# Side-chain replacements in a minibinder against a mycobacterial STAS domain-containing protein

Target, a STAS domain-containing protein from Mycobacteriaceae: MESHAMSTTSDTQAASQEPTADTVTCRTARFTTQWLRSDTAVISAHGEIDAANSQEFIEYALRHAGQINRLILDLSGVEFFGTAGFSALQTFNVRCVGERIEWALTPSSGVARILKVCDPDRTLPTYTSVDEAISAVHSQSQPLLQLVPKSR

Starting binder: NTKEERVEKMFEKLEKLKEKSKKLVDKVFEEGVSREDLIKVLNKQFDFFGARTYLIEALDNGDSKEVIKEKIKDAKEKFKELKEIVKEVLN

Here is the predicted structure of the unmutated complex.
Amino acid sequence: MESHAMSTTSDTQAASQEPTADTVTCRTARFTTQWLRSDTAVISAHGEIDAANSQEFIEYALRHAGQINRLILDLSGVEFFGTAGFSALQTFNVRCVGERIEWALTPSSGVARILKVCDPDRTLPTYTSVDEAISAVHSQSQPLLQLVPKSR
Amino acid sequence: NTKEERVEKMFEKLEKLKEKSKKLVDKVFEEGVSREDLIKVLNKQFDFFGARTYLIEALDNGDSKEVIKEKIKDAKEKFKELKEIVKEVLN
């Protein structure tokens, strides 16, 4: 077998040989982290989130919780997201409140279908694009220095 | 090797069943059935995808033939249940 031709191609799989700094692959899903700032991360998921990996998804998304103040959950690449995926997002929301993390999510069309069914009251911070989600988590980062305190 | 050929055939079958399940669920969404019926279908699809993922893991781990056979049986059963609930809600 020729090492530099065929082996390299096989070894360099779809990742283009440049491993992302923080990527985890489950058989049916892949999770990645992109840092926008030292305290702000975009967590992206691709593939299928189901009973076999929903716990791993949450654990991955919160692996840096002590370091971050803002988190964007980019689910635009998620092709399947069952009802356990929604339950995982509810758990994620509770964890973000407890960790004081401002967060927002961007669904794929498949995830949006599930959210319509499972979250009819729109309790999760959902935005149609990653850019909107990023803006949303930053709008809470600095209170205006106006007369927010009472009667001063 | 025969074992490797059987595993590859299994992955191909699982991919076909995945695409079939997606088409069935798409049809249910297109028909505008009740929220209750949508949830029933989605729960069965979820069960099937879970069973499929566990079988993929067993194949990747090189689990025993007995474990793999059990996972195959479970995945087939969950897909059958998905087909049945789809037929029921679309009647």

All structures and binding changes described here were computational predictions rather than experimental observations.

## p.Lys18Gln

The p.Lys18Gln replacement in binder helix 1 gave a predicted loss of binding. Lys18 had formed a salt bridge with the target's Glu48, and the mutant could not be placed reliably on the target. Neutral glutamine cannot form that ion pair, which probably accounted for the loss. The starting design remained the baseline.

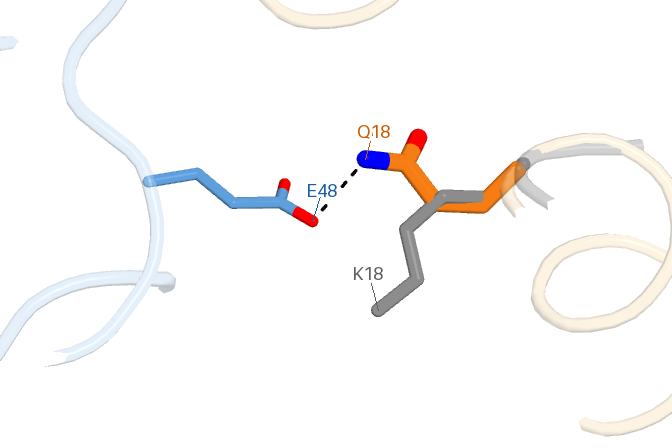
The p.Lys18Gln replacement beside Glu48, with the old side chain in gray, the new one in orange and target residues in blue. Here and below, any dashes link polar atoms that lie close in one sampled model; a bond that most other predictions lack is treated as absent in the text.

## p.Phe49Met

In binder helix 2, p.Phe49Met produced a predicted gain and became the baseline. Phe49 had rested against the target's Glu48, Asp50 and Phe80. Methionine kept Glu48 and Phe80, while the binder's Arg35 lost its nonpolar contact with target Val117. No added contact explained the gain, but a flexible chain may have fitted this partly polar surface better than a rigid ring.

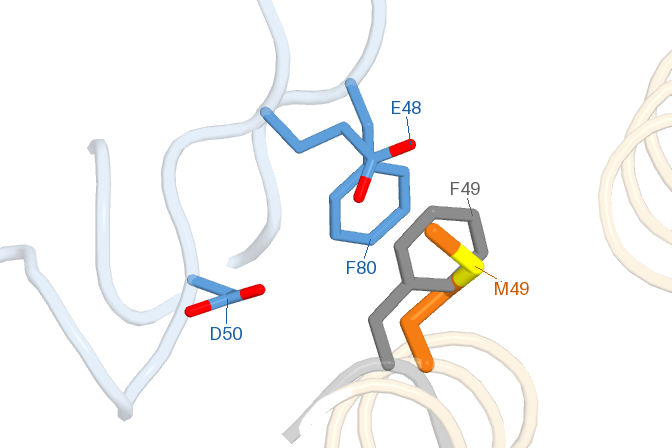
Binder p.Phe49Met with target Glu48, Asp50 and Phe80.

## p.Phe11Leu

A predicted gain followed p.Phe11Leu in helix 1, and the replacement was carried forward. Neither residue touched the target consistently at this stage, so the contacts offered no explanation. Leucine may have suited the binder's own helical packing.

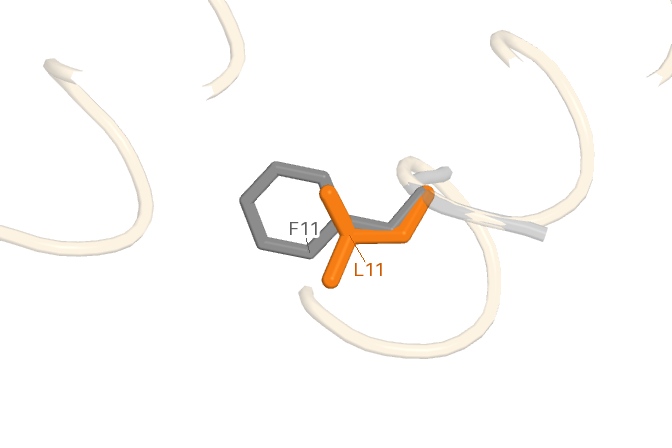
Binder p.Phe11Leu, with no target residue near enough to draw.

## p.Thr53Lys

The p.Thr53Lys mutant showed a large predicted loss and was set aside. From helix 2, Thr53 had nestled against target Arg27, Thr28 and Ala52, hydrogen bonding to Thr28 and Asp50. With lysine, the binding orientation became uncertain. A long cation was probably a poor substitute for a compact hydroxyl-bearing residue in this space, despite the acid nearby.

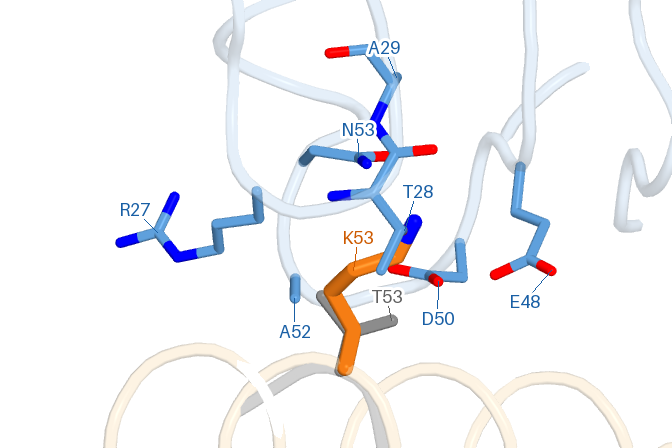
The p.Thr53Lys mutant laid onto the earlier pose, with target residues including Arg27, Thr28, Asp50 and Ala52.

## p.Gly50Asn

Introducing p.Gly50Asn into helix 2 caused a large predicted loss, leaving the baseline unchanged. The binder's Gly50 had only grazed the target loop of Asp50, Ala51 and Ala52, and the mutant yielded no dependable complex. Glycine's value probably lay in letting the helix approach that loop closely.

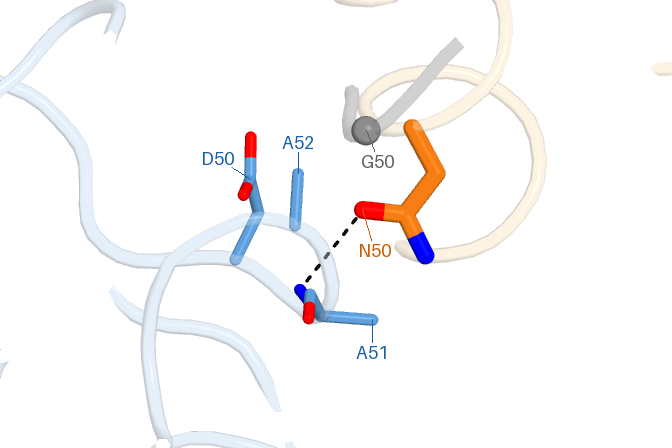
Binder p.Gly50Asn facing target Asp50, Ala51 and Ala52.

## p.Lys18Tyr

For p.Lys18Tyr the result was a large predicted loss, and Lys18 stayed. The salt bridge to target Glu48 was no longer possible, and no reliable binding mode emerged. Tyrosine lacks the charge, as glutamine did, and its bulky ring may have made matters worse.

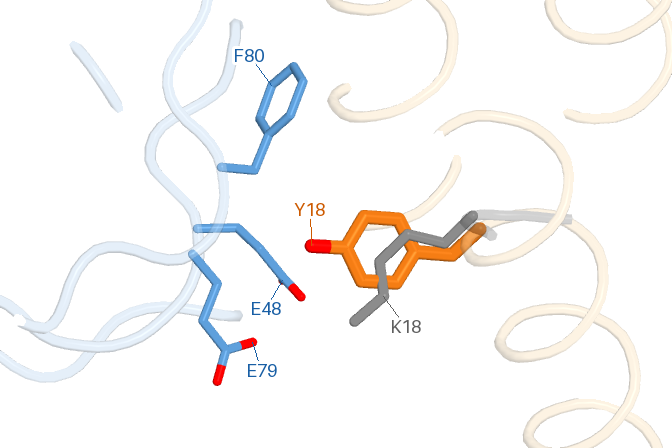
Binder p.Lys18Tyr near target Glu48, Glu79 and Phe80.

## p.Phe46Ile

The helix 2 replacement p.Phe46Ile was dropped after a large predicted loss. Phe46 had lain across target Asp50, Ala51, Gly82 and Ala84, whereas the isoleucine mutant had no well-defined placement. Hydrophobicity alone was evidently insufficient. The β-branched chain probably could neither cover this surface as the flat ring had nor engage its polar groups.

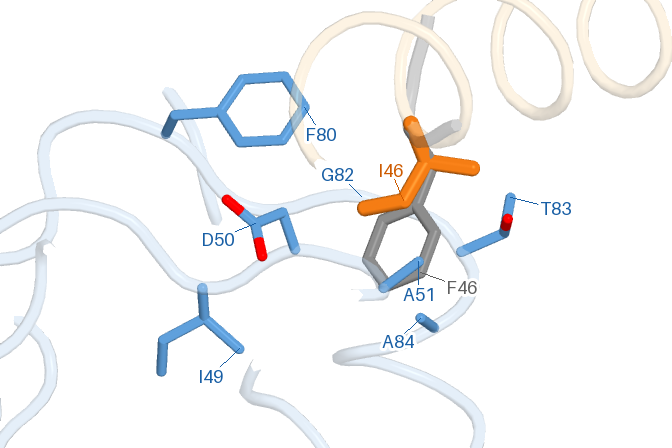
Binder p.Phe46Ile among target residues including Asp50, Ala51, Gly82 and Ala84.

## p.Met49Phe

Restoring the original residue through p.Met49Phe brought a large predicted loss, so methionine was retained. In this baseline Met49 touched target Glu48, Asp50 and Phe80, and phenylalanine reached only Glu48 and Phe80. That difference hardly explained so large an effect, but the preference for methionine now held with either Phe11 or Leu11 in the binder.

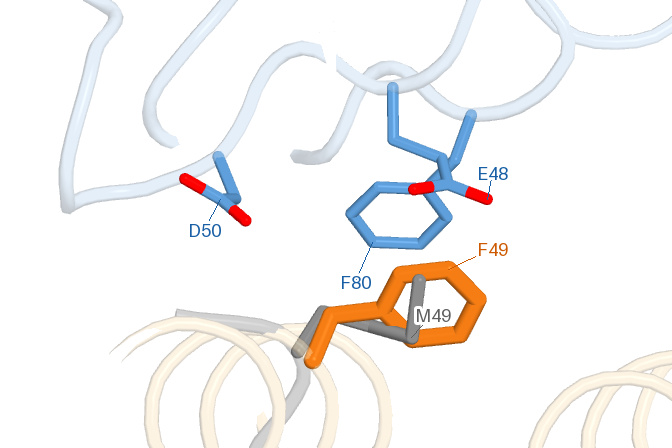
Binder p.Met49Phe against target Glu48, Asp50 and Phe80.

## p.Glu57Arg

With p.Glu57Arg in helix 2 came a predicted gain and a new baseline. Glu57 had leaned on target Arg27 and formed a salt bridge with it. Arginine instead paired with target Glu56, lay against Ala52 and hydrogen bonded to the Ala52 backbone. Its reach and positive charge apparently outweighed both the old ion pair and a lost hydrogen bond between binder Thr53 and target Thr28.

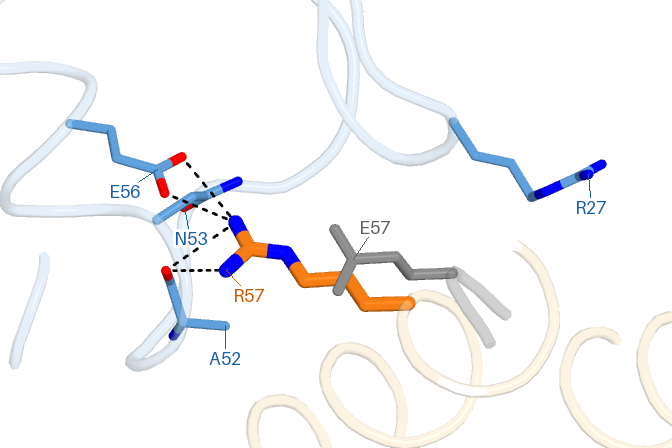
Binder p.Glu57Arg with target Arg27, Ala52, Asn53 and Glu56.

## p.Gly50Met

A large predicted loss ruled out p.Gly50Met. Glycine's light contact with target Asp50, Ala51 and Ala52 gave way to a complex that could not be modelled with confidence. Polar asparagine and nonpolar methionine had both fared badly, pointing to lack of room as the likely cause.

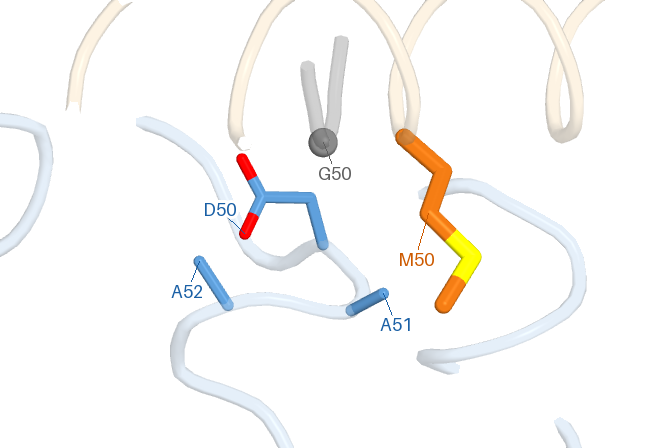
Binder p.Gly50Met beside target Asp50, Ala51 and Ala52.

## p.Arg35Val

Predicted binding was essentially unchanged by p.Arg35Val in helix 2, and the baseline stood. Arg35 had hydrogen bonded to the backbone of target Val117, a residue that valine merely brushed. The binder's Ile39 and Leu42 also lost touch with Val117. This edge of the interface seemed to tolerate some loosening.

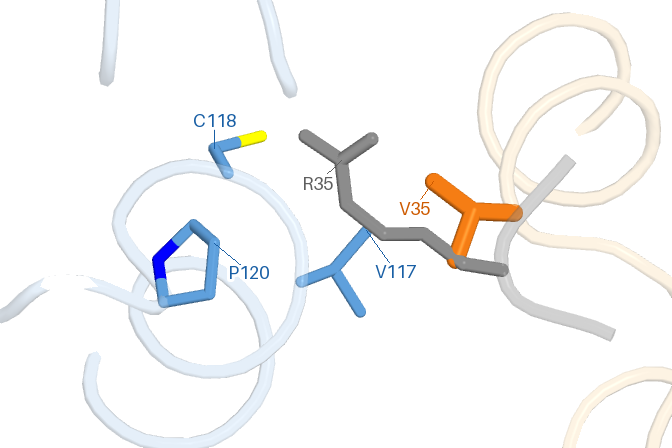
Binder p.Arg35Val near target Val117, Cys118 and Pro120.

## p.Gln45Lys

The p.Gln45Lys mutant, altered in helix 2, gave a predicted loss and was not kept. Both side chains lay against target Phe80, but their neighbours changed. Binder Ile39 gained contact with target Thr83, and binder Thr53 regained its hydrogen bond to Thr28. Meanwhile, binder Leu42 left Val117, Met49 left Phe80, and Arg52 lost its salt bridge to Glu48. The added charge may have unsettled the arrangement around Phe80 and Glu48.

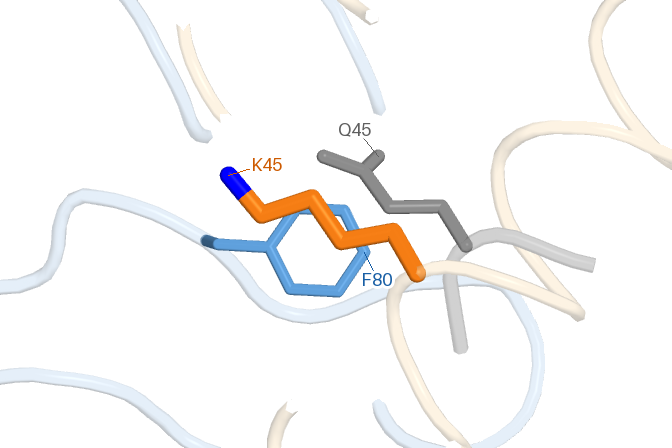
Binder p.Gln45Lys against target Phe80.

## p.Phe46Asp

A large predicted gain accompanied p.Phe46Asp, which became the baseline. Phe46 had been touching target Asp50, Ala51 and Ala84 without hydrogen bonding. Aspartate sat against Asp50, Ala51 and Gly82, and hydrogen bonded to the backbones of Ala51, Thr83 and Ala84 and to the Thr83 side chain. The binder's Asn43 also settled against Thr83.

Target Thr83 and Ala84 lie at the start of a helix, where free backbone NH groups and the helix dipole favor an anion. The carboxylate probably satisfied donors that phenylalanine had only covered and that isoleucine could not use either.

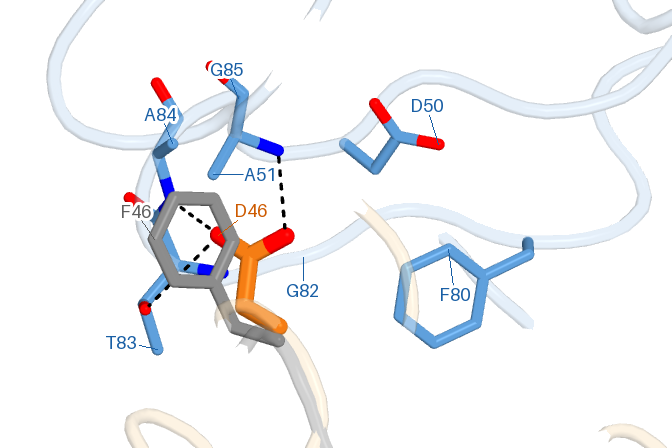
Binder p.Phe46Asp with target residues including Asp50, Ala51, Gly82, Thr83 and Ala84.

## p.Asp60Gln

No appreciable predicted change resulted from p.Asp60Gln in helix 2, so Asp60 stayed. Its salt bridge with target Arg27 became a simple contact with glutamine. Binder Arg57 came to touch Arg27 and Asn61 hydrogen bonded to it, while Leu11 and Ile56 lost their contacts with it. These exchanges around a flexible arginine may have cancelled out.

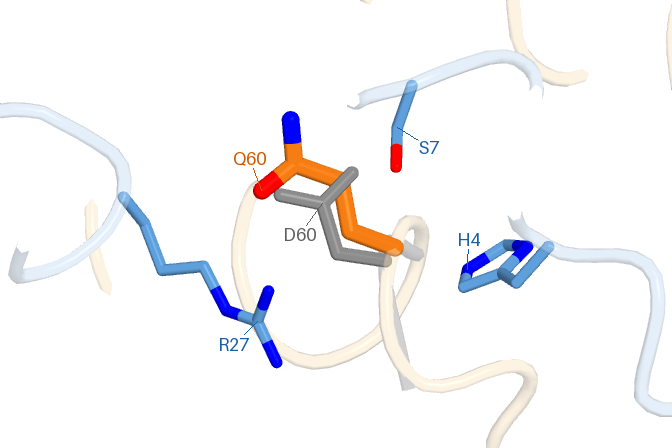
Binder p.Asp60Gln with target His4, Ser7 and Arg27, the old binder laid onto the new pose.

## p.Arg35Met

The p.Arg35Met replacement was neutral in predicted binding and was not adopted. Arginine had hydrogen bonded to the target's Val117 backbone and touched Pro120, whereas methionine simply rested on Val117. As with valine, the result suggested that this hydrogen bond was dispensable.

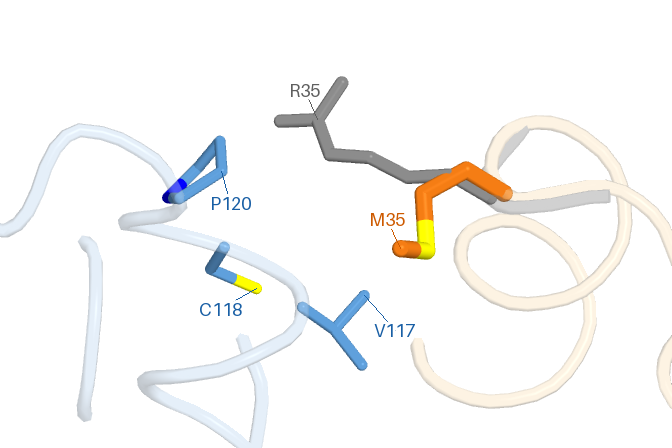
Binder p.Arg35Met beside target Val117, Cys118 and Pro120.

## p.Glu84Asp

In binder helix 3, p.Glu84Asp made no clear difference to predicted binding, and the baseline was kept. Neither acid made a lasting contact with the target, so shortening the side chain had little to disturb.

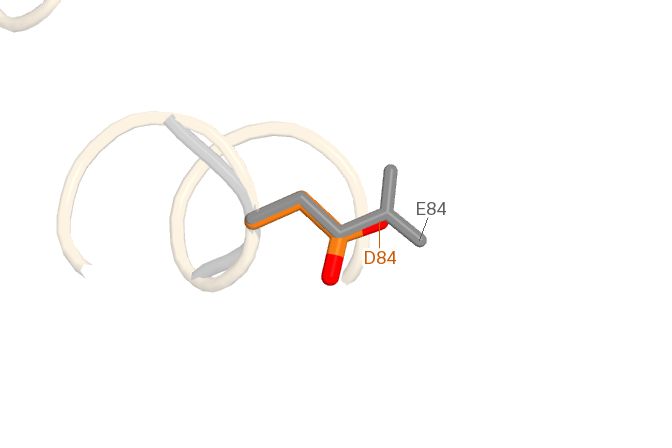
Binder p.Glu84Asp, the old binder laid onto the new pose, with no target residue near enough to draw.

## p.Lys18Arg

Predicted binding held steady with p.Lys18Arg, and lysine remained in the baseline. Arginine preserved the salt bridge to target Glu48, although binder Ile56 lost contact with target Thr28. Set against the glutamine and tyrosine mutants, this suggested that positive charge was what mattered here.

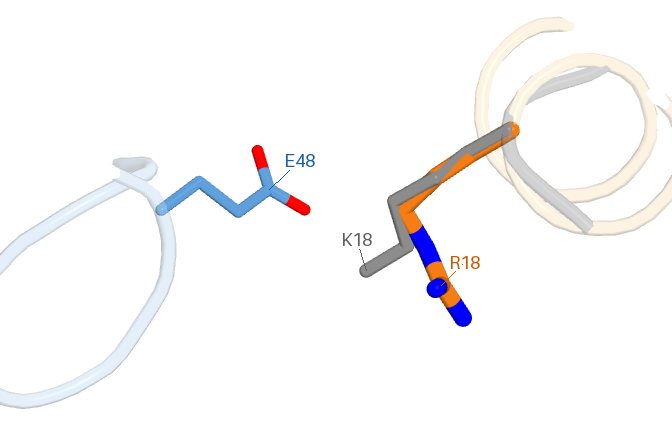
Binder p.Lys18Arg with target Glu48, the old binder laid onto the new pose.

## p.Leu11Tyr

The p.Leu11Tyr mutant gave neither a predicted gain nor a loss and was not taken forward. In this baseline Leu11 touched target Arg27. Tyrosine kept that contact and added a hydrogen bond, which may have been worth little to a side chain that water could satisfy as well.

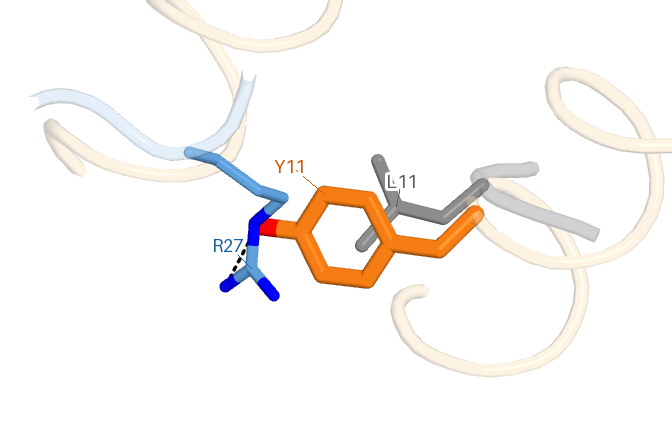
Binder p.Leu11Tyr beside target Arg27.

## The resulting design and the target's preferences

The best design was p.Phe11Leu/p.Phe46Asp/p.Phe49Met/p.Glu57Arg, with a confidently modelled interface and a large predicted gain over the start.

Its sequence: NTKEERVEKMLEKLEKLKEKSKKLVDKVFEEGVSREDLIKVLNKQDDFMGARTYLIRALDNGDSKEVIKEKIKDAKEKFKELKEIVKEVLN

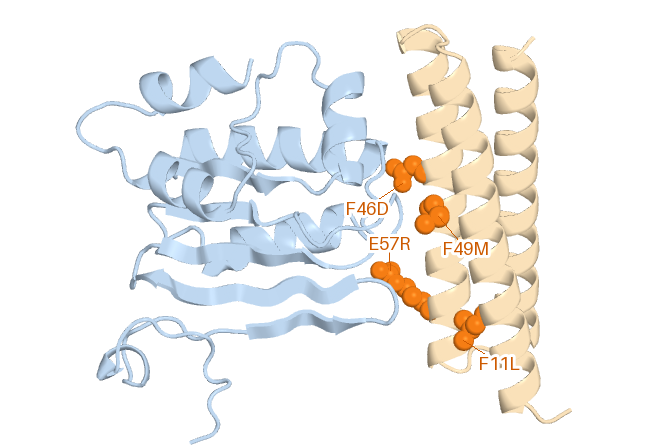
The whole final complex, with the target in pale blue, the binder in pale orange and side chains that differ from the start as orange spheres.

The predictions favored an interface carried mainly by binder helix 2. At its centre, they favored aspartate at position 46, hydrogen bonding to target Ala51 and the helix beginning at Thr83. A turn along, they favored glycine at 50 against the target's Asp50 to Ala52 loop, flanked by flexible methionine at 49 and compact, polar threonine at 53. Neutral glutamine was preferred to lysine at 45, over target Phe80.

Positive charge was favored where it could reach a target acid: lysine or arginine at binder position 18 for Glu48, and arginine at 57 for Glu56. Leucine was preferred to phenylalanine at 11, though tyrosine later matched it, and positions 35, 60 and 84 tolerated the replacements tried. Binder Phe29, Leu38, Ile39 and Leu42 covered target Val117, while binder Asp26 and Arg52 paired with Arg113 and Glu48, but none of these was varied.

The predictions argued against larger side chains at binder position 50, uncharged residues at 18, isoleucine at 46, phenylalanine at 49 and lysine at 45 or 53.